# Designing a minibinder for a Chlamydiota PsbP domain protein

The target is the PsbP C-terminal domain-containing protein from a Chlamydiota bacterium.

Target sequence: MPYKKLLICLALICCSNLFAAKRNKADIPKVNHESEVVATEKPFALTPPKGWQYIKDKAQLPGKVELLFVGAGTTGQFTPSINLATEETLLPVEEYISLAKKYHESQGDTRCTPLGSLDTQAGPVQLLQIDRKTSWGDVRFIQASLINAGQAYVITATCLQKDFNSYCSPFFQTIQSFTIFGENARYGSE

Starting binder: MKPEEKIKELFEEYRKKTENADEEEFFFFYVQFFGELIEELGANFEVAKEKLKELLKAYRESKQ

Predicted starting complex, target first:
């Protein structure tokens, strides 16, 4: 189990599945803490696509997963999803991402593509596209990672590769909604 | 085909699929099961969450 502390977040990358939404664009910059999904222990928020169901009760979530969004209207095929997981880390973000990439590429049937960075309300996240052949079909994971004050925040959005054109916009809108609030909201300067 | 019987069949199907799964595989099935429950139960989202709790409990017990 100790070797899993760093790699659990990486393994959850592969486990994290979700979801479908043909949606209107979510308007993310609004300040509605009571209407947004907020983890109970940590001061952060992530806005699900419209109509998606969610679980925020940590007792119902395995591992280091804090939030799970599941698509509304999914029809007995592949269920797309978005999750947020956290773990403590002493690694700089570049090394964290490098280890994630190596982990995924060491598994057969997996291709990892860095996509650069994306600005969120919590600062820039680094994006990794992970394409994997599975028994459910060809799956795509979009993983957004940020390290802040010794915590890695990892958002993983999952759908079938063939459906990605339909989910791309809501996935990135949800990722862009990521914020850290309260007295710990900062840019990492001293 | 009664909804209660369908939910029972879905639960037993996923319980069997997950009994030897590691945590990574389990979470994958967990999400898929939730998706199928929502489809069968519609707006009865709380009942779906109760069935999820049952699956998670069964999985944790199988690992002891």
């Amino acid at each position: 189990m100790p070797y899993k502390k760093l790699l659990i977040c990486l393994a959850l990358i592969c486990c994290s599945n979700l979801f479908a939404a043909k949606r209107n664009k979510a308007d993310i910059p609004k300040v509605n803490h009571e209407s947004e999904v907020v983890a109970t222990e940590k001061p952060f928020a992530l806005t699900p696509p419209k109509g998606w169901q969610y679980i925020k009760d940590k007792a119902q979530l395995p591992g280091k997963v804090e939030l799970l969004f599941v698509g509304a209207g999914t029809t007995g095929q592949f269920t797309p999803s978005i999750n947020l997981a956290t773990e403590e880390t002493l690694l700089p973000v570049e090394e964290y991402i490098s280890l994630a990439k190596k982990y995924h590429e060491s598994q057969g049937d997996t291709r990892c593509t860095p996509l650069g960075s994306l600005d969120t309300q919590a600062g820039p996240v680094q994006l990794l596209q992970i394409d994997r052949k599975t028994s459910w079909g060809d799956v795509r994971f979009i993983q957004a990672s940020l390290i802040n004050a010794g915590q890695a925040y990892v958002i993983t959005a999952t759908c079938l590769q063939k459906d990605f054109n339909s989910y791309c916009s809501p996935f990135f809108q949800t990722i862009q909604s990521f914020t850290i609030f309260g007295e710990n909201a900062r840019y990492g300067s001293e | 085909m009664k909804p209660e019987e369908k939910i029972k069949e879905l639960f037993e199907e996923y319980r069997k699929k997950t009994e030897n799964a590691d945590e990574e595989e389990f979470f994958f099935f967990y999400v898929q099961f939730f998706g199928e429950l929502i489809e069968e139960l519609g707006a009865n989202f709380e009942v779906a969450k109760e069935k999820l709790k049952e699956l998670l409990k069964a999985y944790r017990e199988s690992k002891q």

All structures and outcomes here are computed predictions, not laboratory measurements.

## Binder helix 2 and its neighbours on helix 3

Problem: What does the binder replacement V31S do?

Solution: It ranks worse than the starting design, which remains the current lead. V31, on helix 2, rests against target L68. The candidate cannot be placed reliably on the target, but small, polar serine probably makes a poor partner for that leucine.

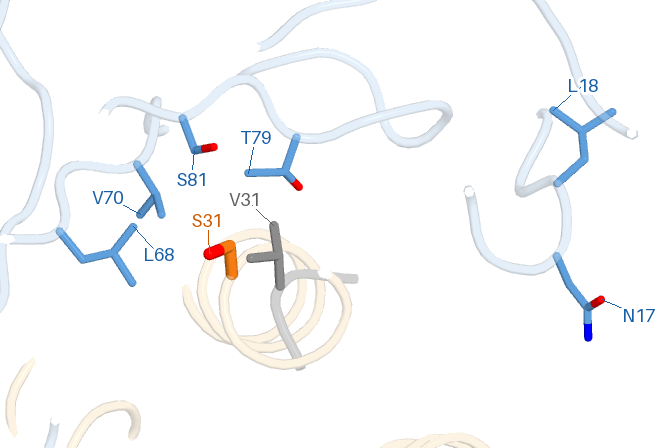
V31S near target L68, V70 and S81, with the old side chain in gray, the new one in orange and target residues in blue. In every panel, a dashed line is a polar contact in that particular model; the text counts only contacts that most of the models share.

Problem: How does Y30L/L56E fare?

Solution: This pair ranks far worse. Binder Y30 hydrogen-bonds to the backbone of target Q60, while L56 on helix 3 leans on the same residue. Leucine lacks tyrosine's hydroxyl and glutamate adds a charge. Either could hurt, and the new arrangement is too uncertain to interpret.

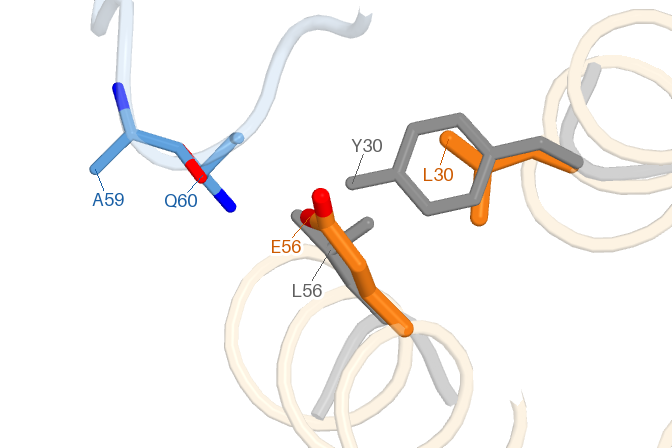
Y30L/L56E beside target A59 and Q60.

Problem: What follows from E24K/R60V?

Solution: The candidate ranks far worse. Binder E24, on helix 2, lies against target A11, and binder R60, on helix 3, grazes target A59 and L61. One charge is reversed and another removed, but without a dependable model of the complex the cause stays open.

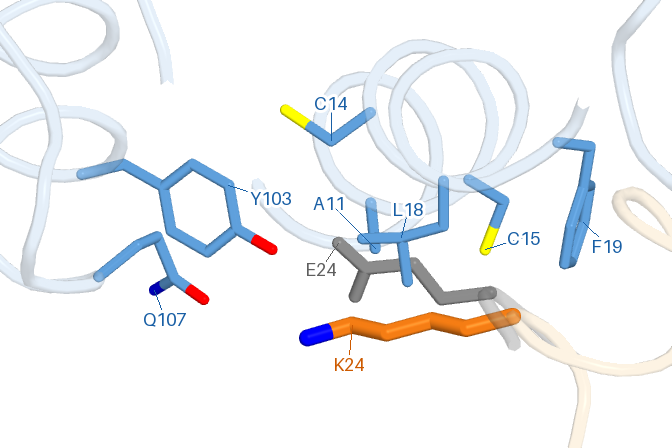
E24K with target A11, Y103 and Q107.

Problem: What if one side chain shrinks and another grows, as in V31A/F45W?

Solution: The result ranks far worse. Alanine offers target L68 less surface than valine, and tryptophan adds bulk where F45, on helix 3, meets target Q53. The new contacts are unclear. Lost packing at position 31 would agree with V31S, though F45W may contribute.

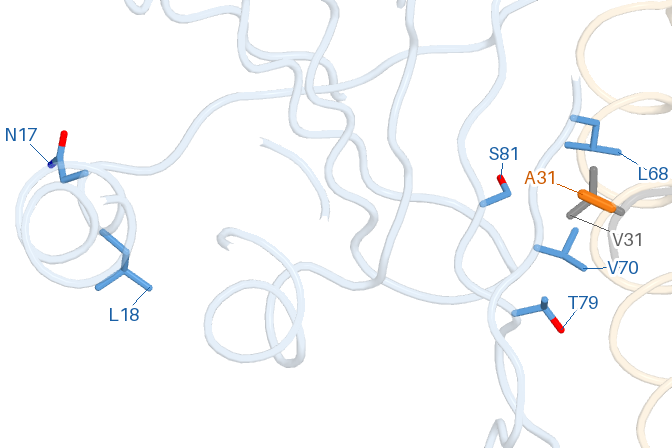
V31A near target L68, V70 and S81.

Problem: How does F29I/F45Q/L52Y compare with the current lead?

Solution: It ranks worse. Binder F29 sits against target W136 and binder F45 against target Q53, while L52 on helix 3 only brushes target I55. Removing two contacting rings may cost packing, but no trustworthy placement emerges to show it.

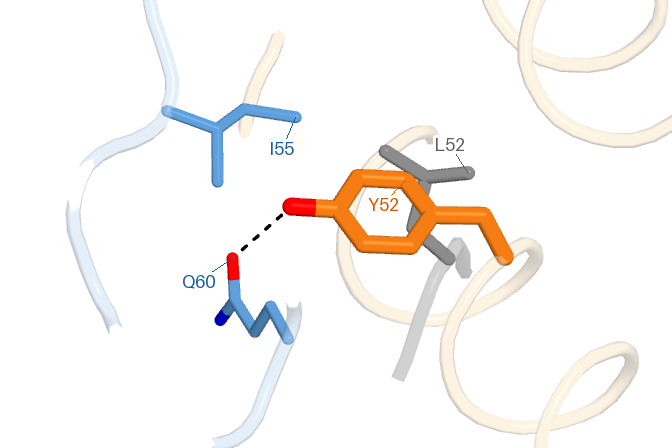
L52Y beside target I55 and Q60.

Problem: What is the effect of Q32L/L52A?

Solution: The ranking is far worse, so the starting design still leads. Binder Q32 lies along target T79 and hydrogen-bonds to its backbone, which a leucine side chain cannot do. Alanine also shortens the reach toward target I55. Both are only possible causes, since the candidate's position is unresolved.

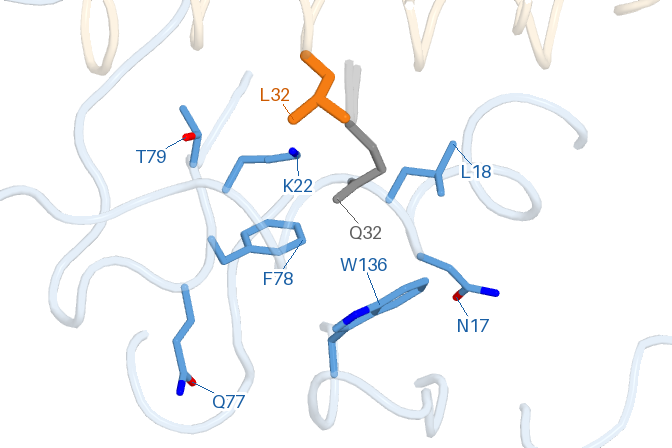
Q32L with target F78, T79 and W136.

## Polar contacts around target G71 and R132

Problem: What happens with E39N/F45K/K49L?

Solution: This candidate ranks better and becomes the current lead, carrying all three replacements forward. Binder E39 only skims target T74, T75 and G76, whereas N39 hydrogen-bonds to the backbone of target G71. On helix 3, K45 exchanges phenylalanine's contact with target Q53 for a hydrogen bond to the target Y54 backbone. Binder L49 settles against target I55, where lysine merely grazed target Q60.

The binder also shifts, bringing its Q32 against target W136. Backbone bonds and a hydrophobic pairing plausibly help, but no single replacement can take the credit.

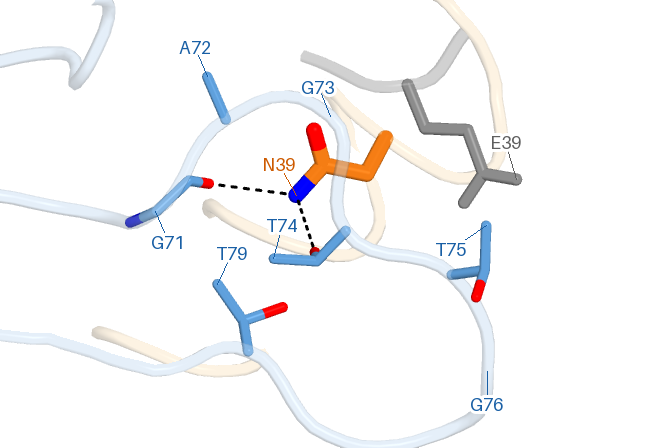
E39N beside the target stretch from G71 to G76.

Problem: Where does E24I rank?

Solution: About level with the current lead, and it is not kept. In that lead, binder E24 contacts target L10, hydrogen-bonds to Y103 and forms a salt bridge with R132. After a shift, isoleucine lies against target A11 and L12 instead, so nonpolar contact may offset the lost polar bonds.

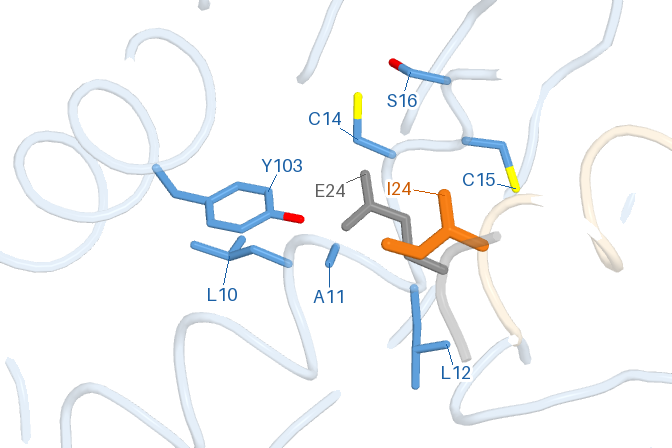
E24I among target L10, A11, L12 and Y103.

Problem: What comes of N39I/L49M?

Solution: It ranks far worse. In the repositioned binder, I39 loses the hydrogen bond to target G71 and makes only glancing contact with G71 and G73. Binder M49 keeps target I55 and adds Q60. The missing bond is the likelier cause, though neither replacement is tested alone.

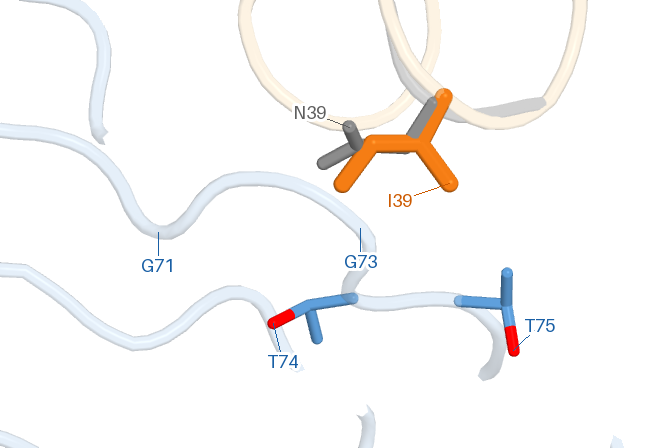
N39I near target G71 and G73, with the old binder overlaid on the new pose.

## The binder's aromatic side chains

Problem: How does F26L, on helix 2, perform?

Solution: The candidate ranks worse. Binder F26 rests on target P62, but leucine finds no lasting partner. Aromatic rings often pair well with proline. That loss seems to outweigh what the accompanying shift adds: binder I38 and E40 meet target Q53 and T75, respectively, and binder N39 bonds to the target G73 backbone.

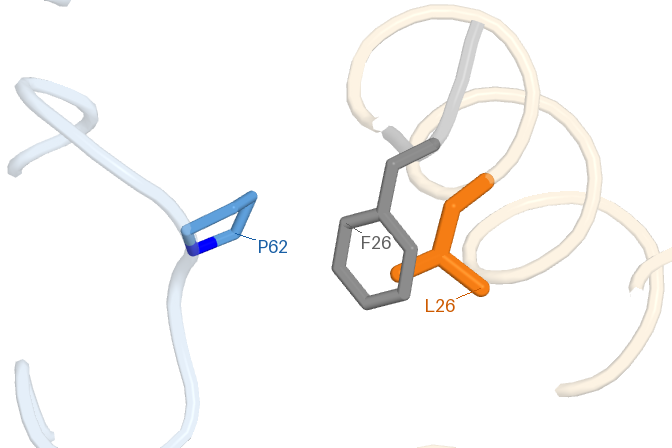
F26L beside target P62.

Problem: What does F27V/V31L/E40Y change?

Solution: Together they rank worse, and the binder moves. Its F27 spans target P62, V65, L68 and N83, while valine reaches only P62 and V65. Binder L31 retains target L68 and S81. Binder Y40 meets target R23 and G76, where glutamate brushed T75 and G76. Reduced coverage at position 27 is a reasonable but unproven explanation.

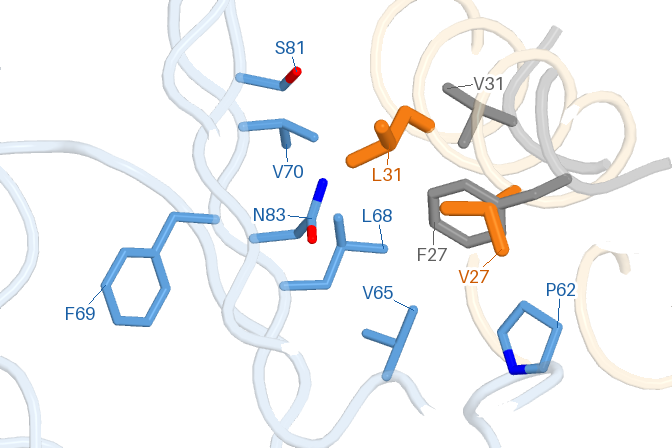
F27V/V31L with target P62, V65, L68, S81 and N83.

Problem: What about two tyrosines, F29Y/K45Y?

Solution: They rank far worse. Binder position 29 still meets target W136, and position 45 still bonds to the target Y54 backbone. The binder shifts, and its E40 gains contact with target T75. These contacts do not explain the drop.

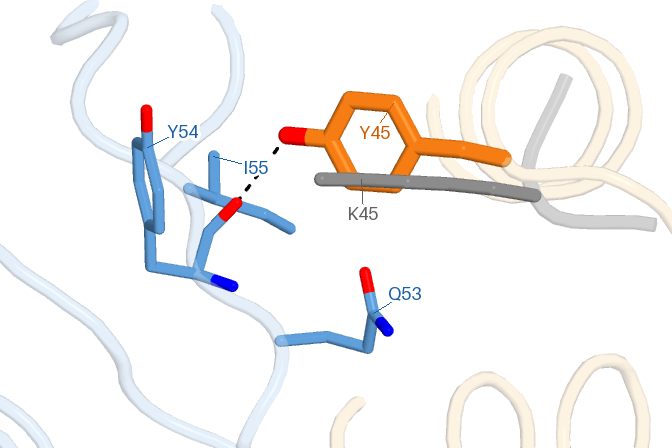
K45Y alongside target Q53, Y54 and I55.

Problem: How does E24K/F34Y turn out?

Solution: It ranks worse than the current lead. Binder K24 hydrogen-bonds to target Y103 and Q107, but puts a positive charge near target R132 in place of a salt bridge. Binder Y34 keeps phenylalanine's partners, target Q53 and V70, and a shift lets binder R60 bond to the target A59 backbone. Charge repulsion would fit the tolerance of neutral isoleucine at position 24, although F34Y may also matter.

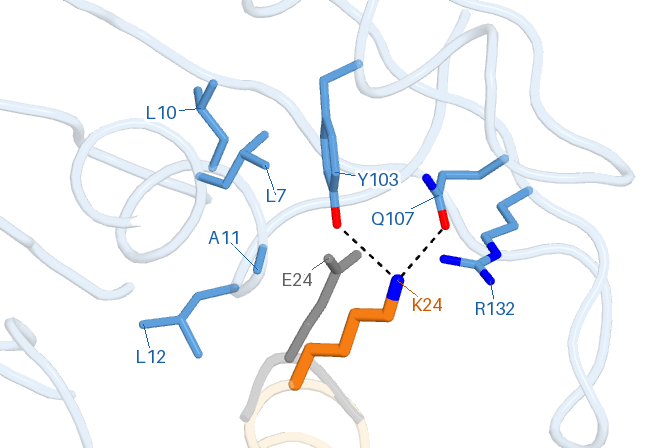
E24K near target Y103, Q107 and R132.

## The surfaces around target Q60 and W136

Problem: What does L56Q do on helix 3?

Solution: It ranks better and joins the current lead. Leucine presses against target Q60, whereas glutamine only lightly touches Q60, L61 and P62. The binder shifts, and its L49 gains contact with target Q60. The benefit may come from this reseating, since glutamine's own contacts explain little.

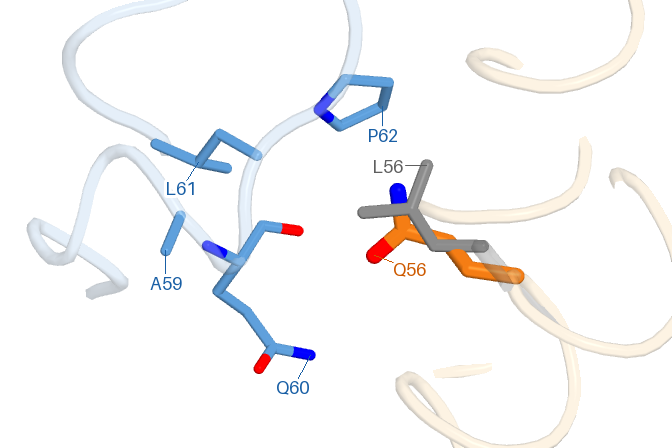
L56Q beside target A59, Q60, L61 and P62.

Problem: Where does K17A/F28M/Q56L land?

Solution: The ranking is essentially unchanged, and the candidate is set aside. Position 17, on binder helix 1, has no stable target contact either way. Binder M28 keeps phenylalanine's partners, target F78, W136 and F141. The restored L56 skims target A59 and P62, and a shift brings binder N39 against target G73. Opposing effects could be cancelling out.

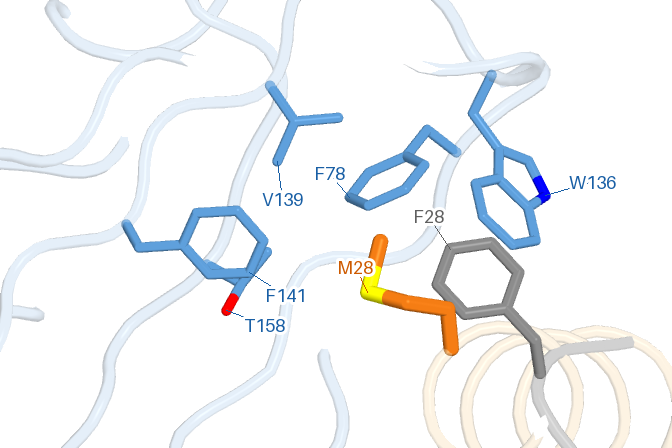
F28M among target F78, W136 and F141.

Problem: What results from F28M/E40S?

Solution: This candidate ranks better, and both replacements are kept. Flexible, nonpolar M28 again fits against target F78, W136 and F141. Binder S40 gives up glutamate's hydrogen bond to the target G76 backbone and has no regular partner. Binder E24 regains its salt bridge with target R132, while binder F27 and K53 lose their contacts with target L68 and Q60, respectively. These mixed changes do not reveal which replacement helps.

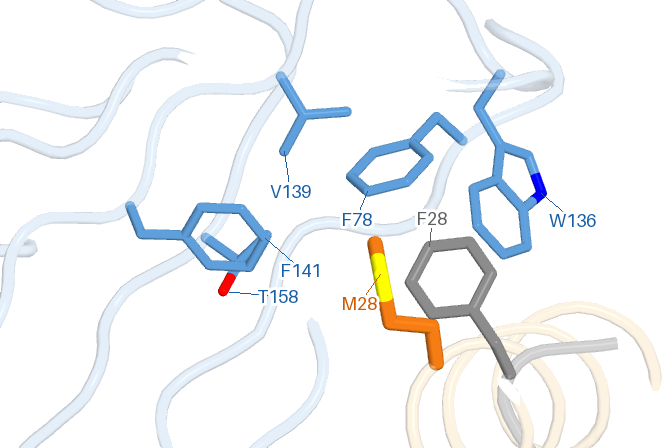
F28M with target F78, W136, V139 and F141.

## The whole interface

The best design carries F28M/E39N/E40S/F45K/K49L/L56Q. It ranks far better than the start, and its interface is predicted with confidence.

Final binder: MKPEEKIKELFEEYRKKTENADEEEFFMFYVQFFGELINSLGANKEVALEKLKELQKAYRESKQ

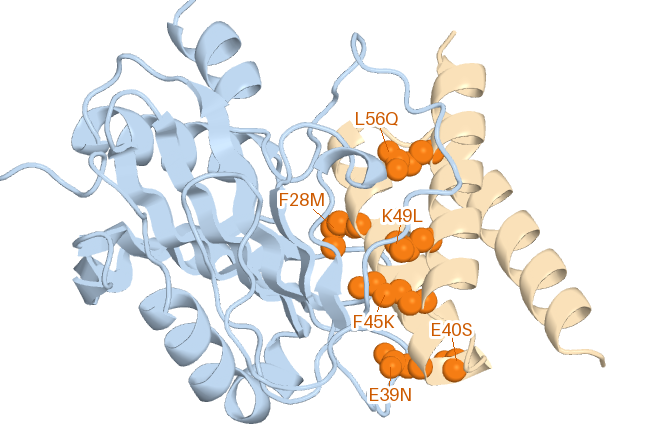
The final complex, with the target in pale blue, the binder in pale orange and side chains that differ from the start as orange spheres.

The predictions favor a largely hydrophobic face on binder helix 2. Phenylalanines suit positions 26 and 27 near target P62, and valine suits position 31 against target L68. Methionine or phenylalanine at position 28 fits target F78, W136 and F141. Binder F29 also covers target W136, while binder F34 covers target I55 and V70.

Around that face, they favor side chains that hydrogen-bond to the target backbone. In the final model, binder Y30 and Q56 bond to target Q60, binder Q32 to target T79, binder N39 to target G71, and binder K45 to target Y54. Leucine at position 49 adds contact with target I55. Glutamate at position 24 complements target R132, though isoleucine ranks similarly.

The predictions argue most directly against serine at binder position 31 and leucine at 26. With less certainty, because the replacements come in combinations, they disfavor a positive charge at 24, a smaller side chain at 27, aliphatic residues at 30, 32 or 39, and paired tyrosines at 29 and 45.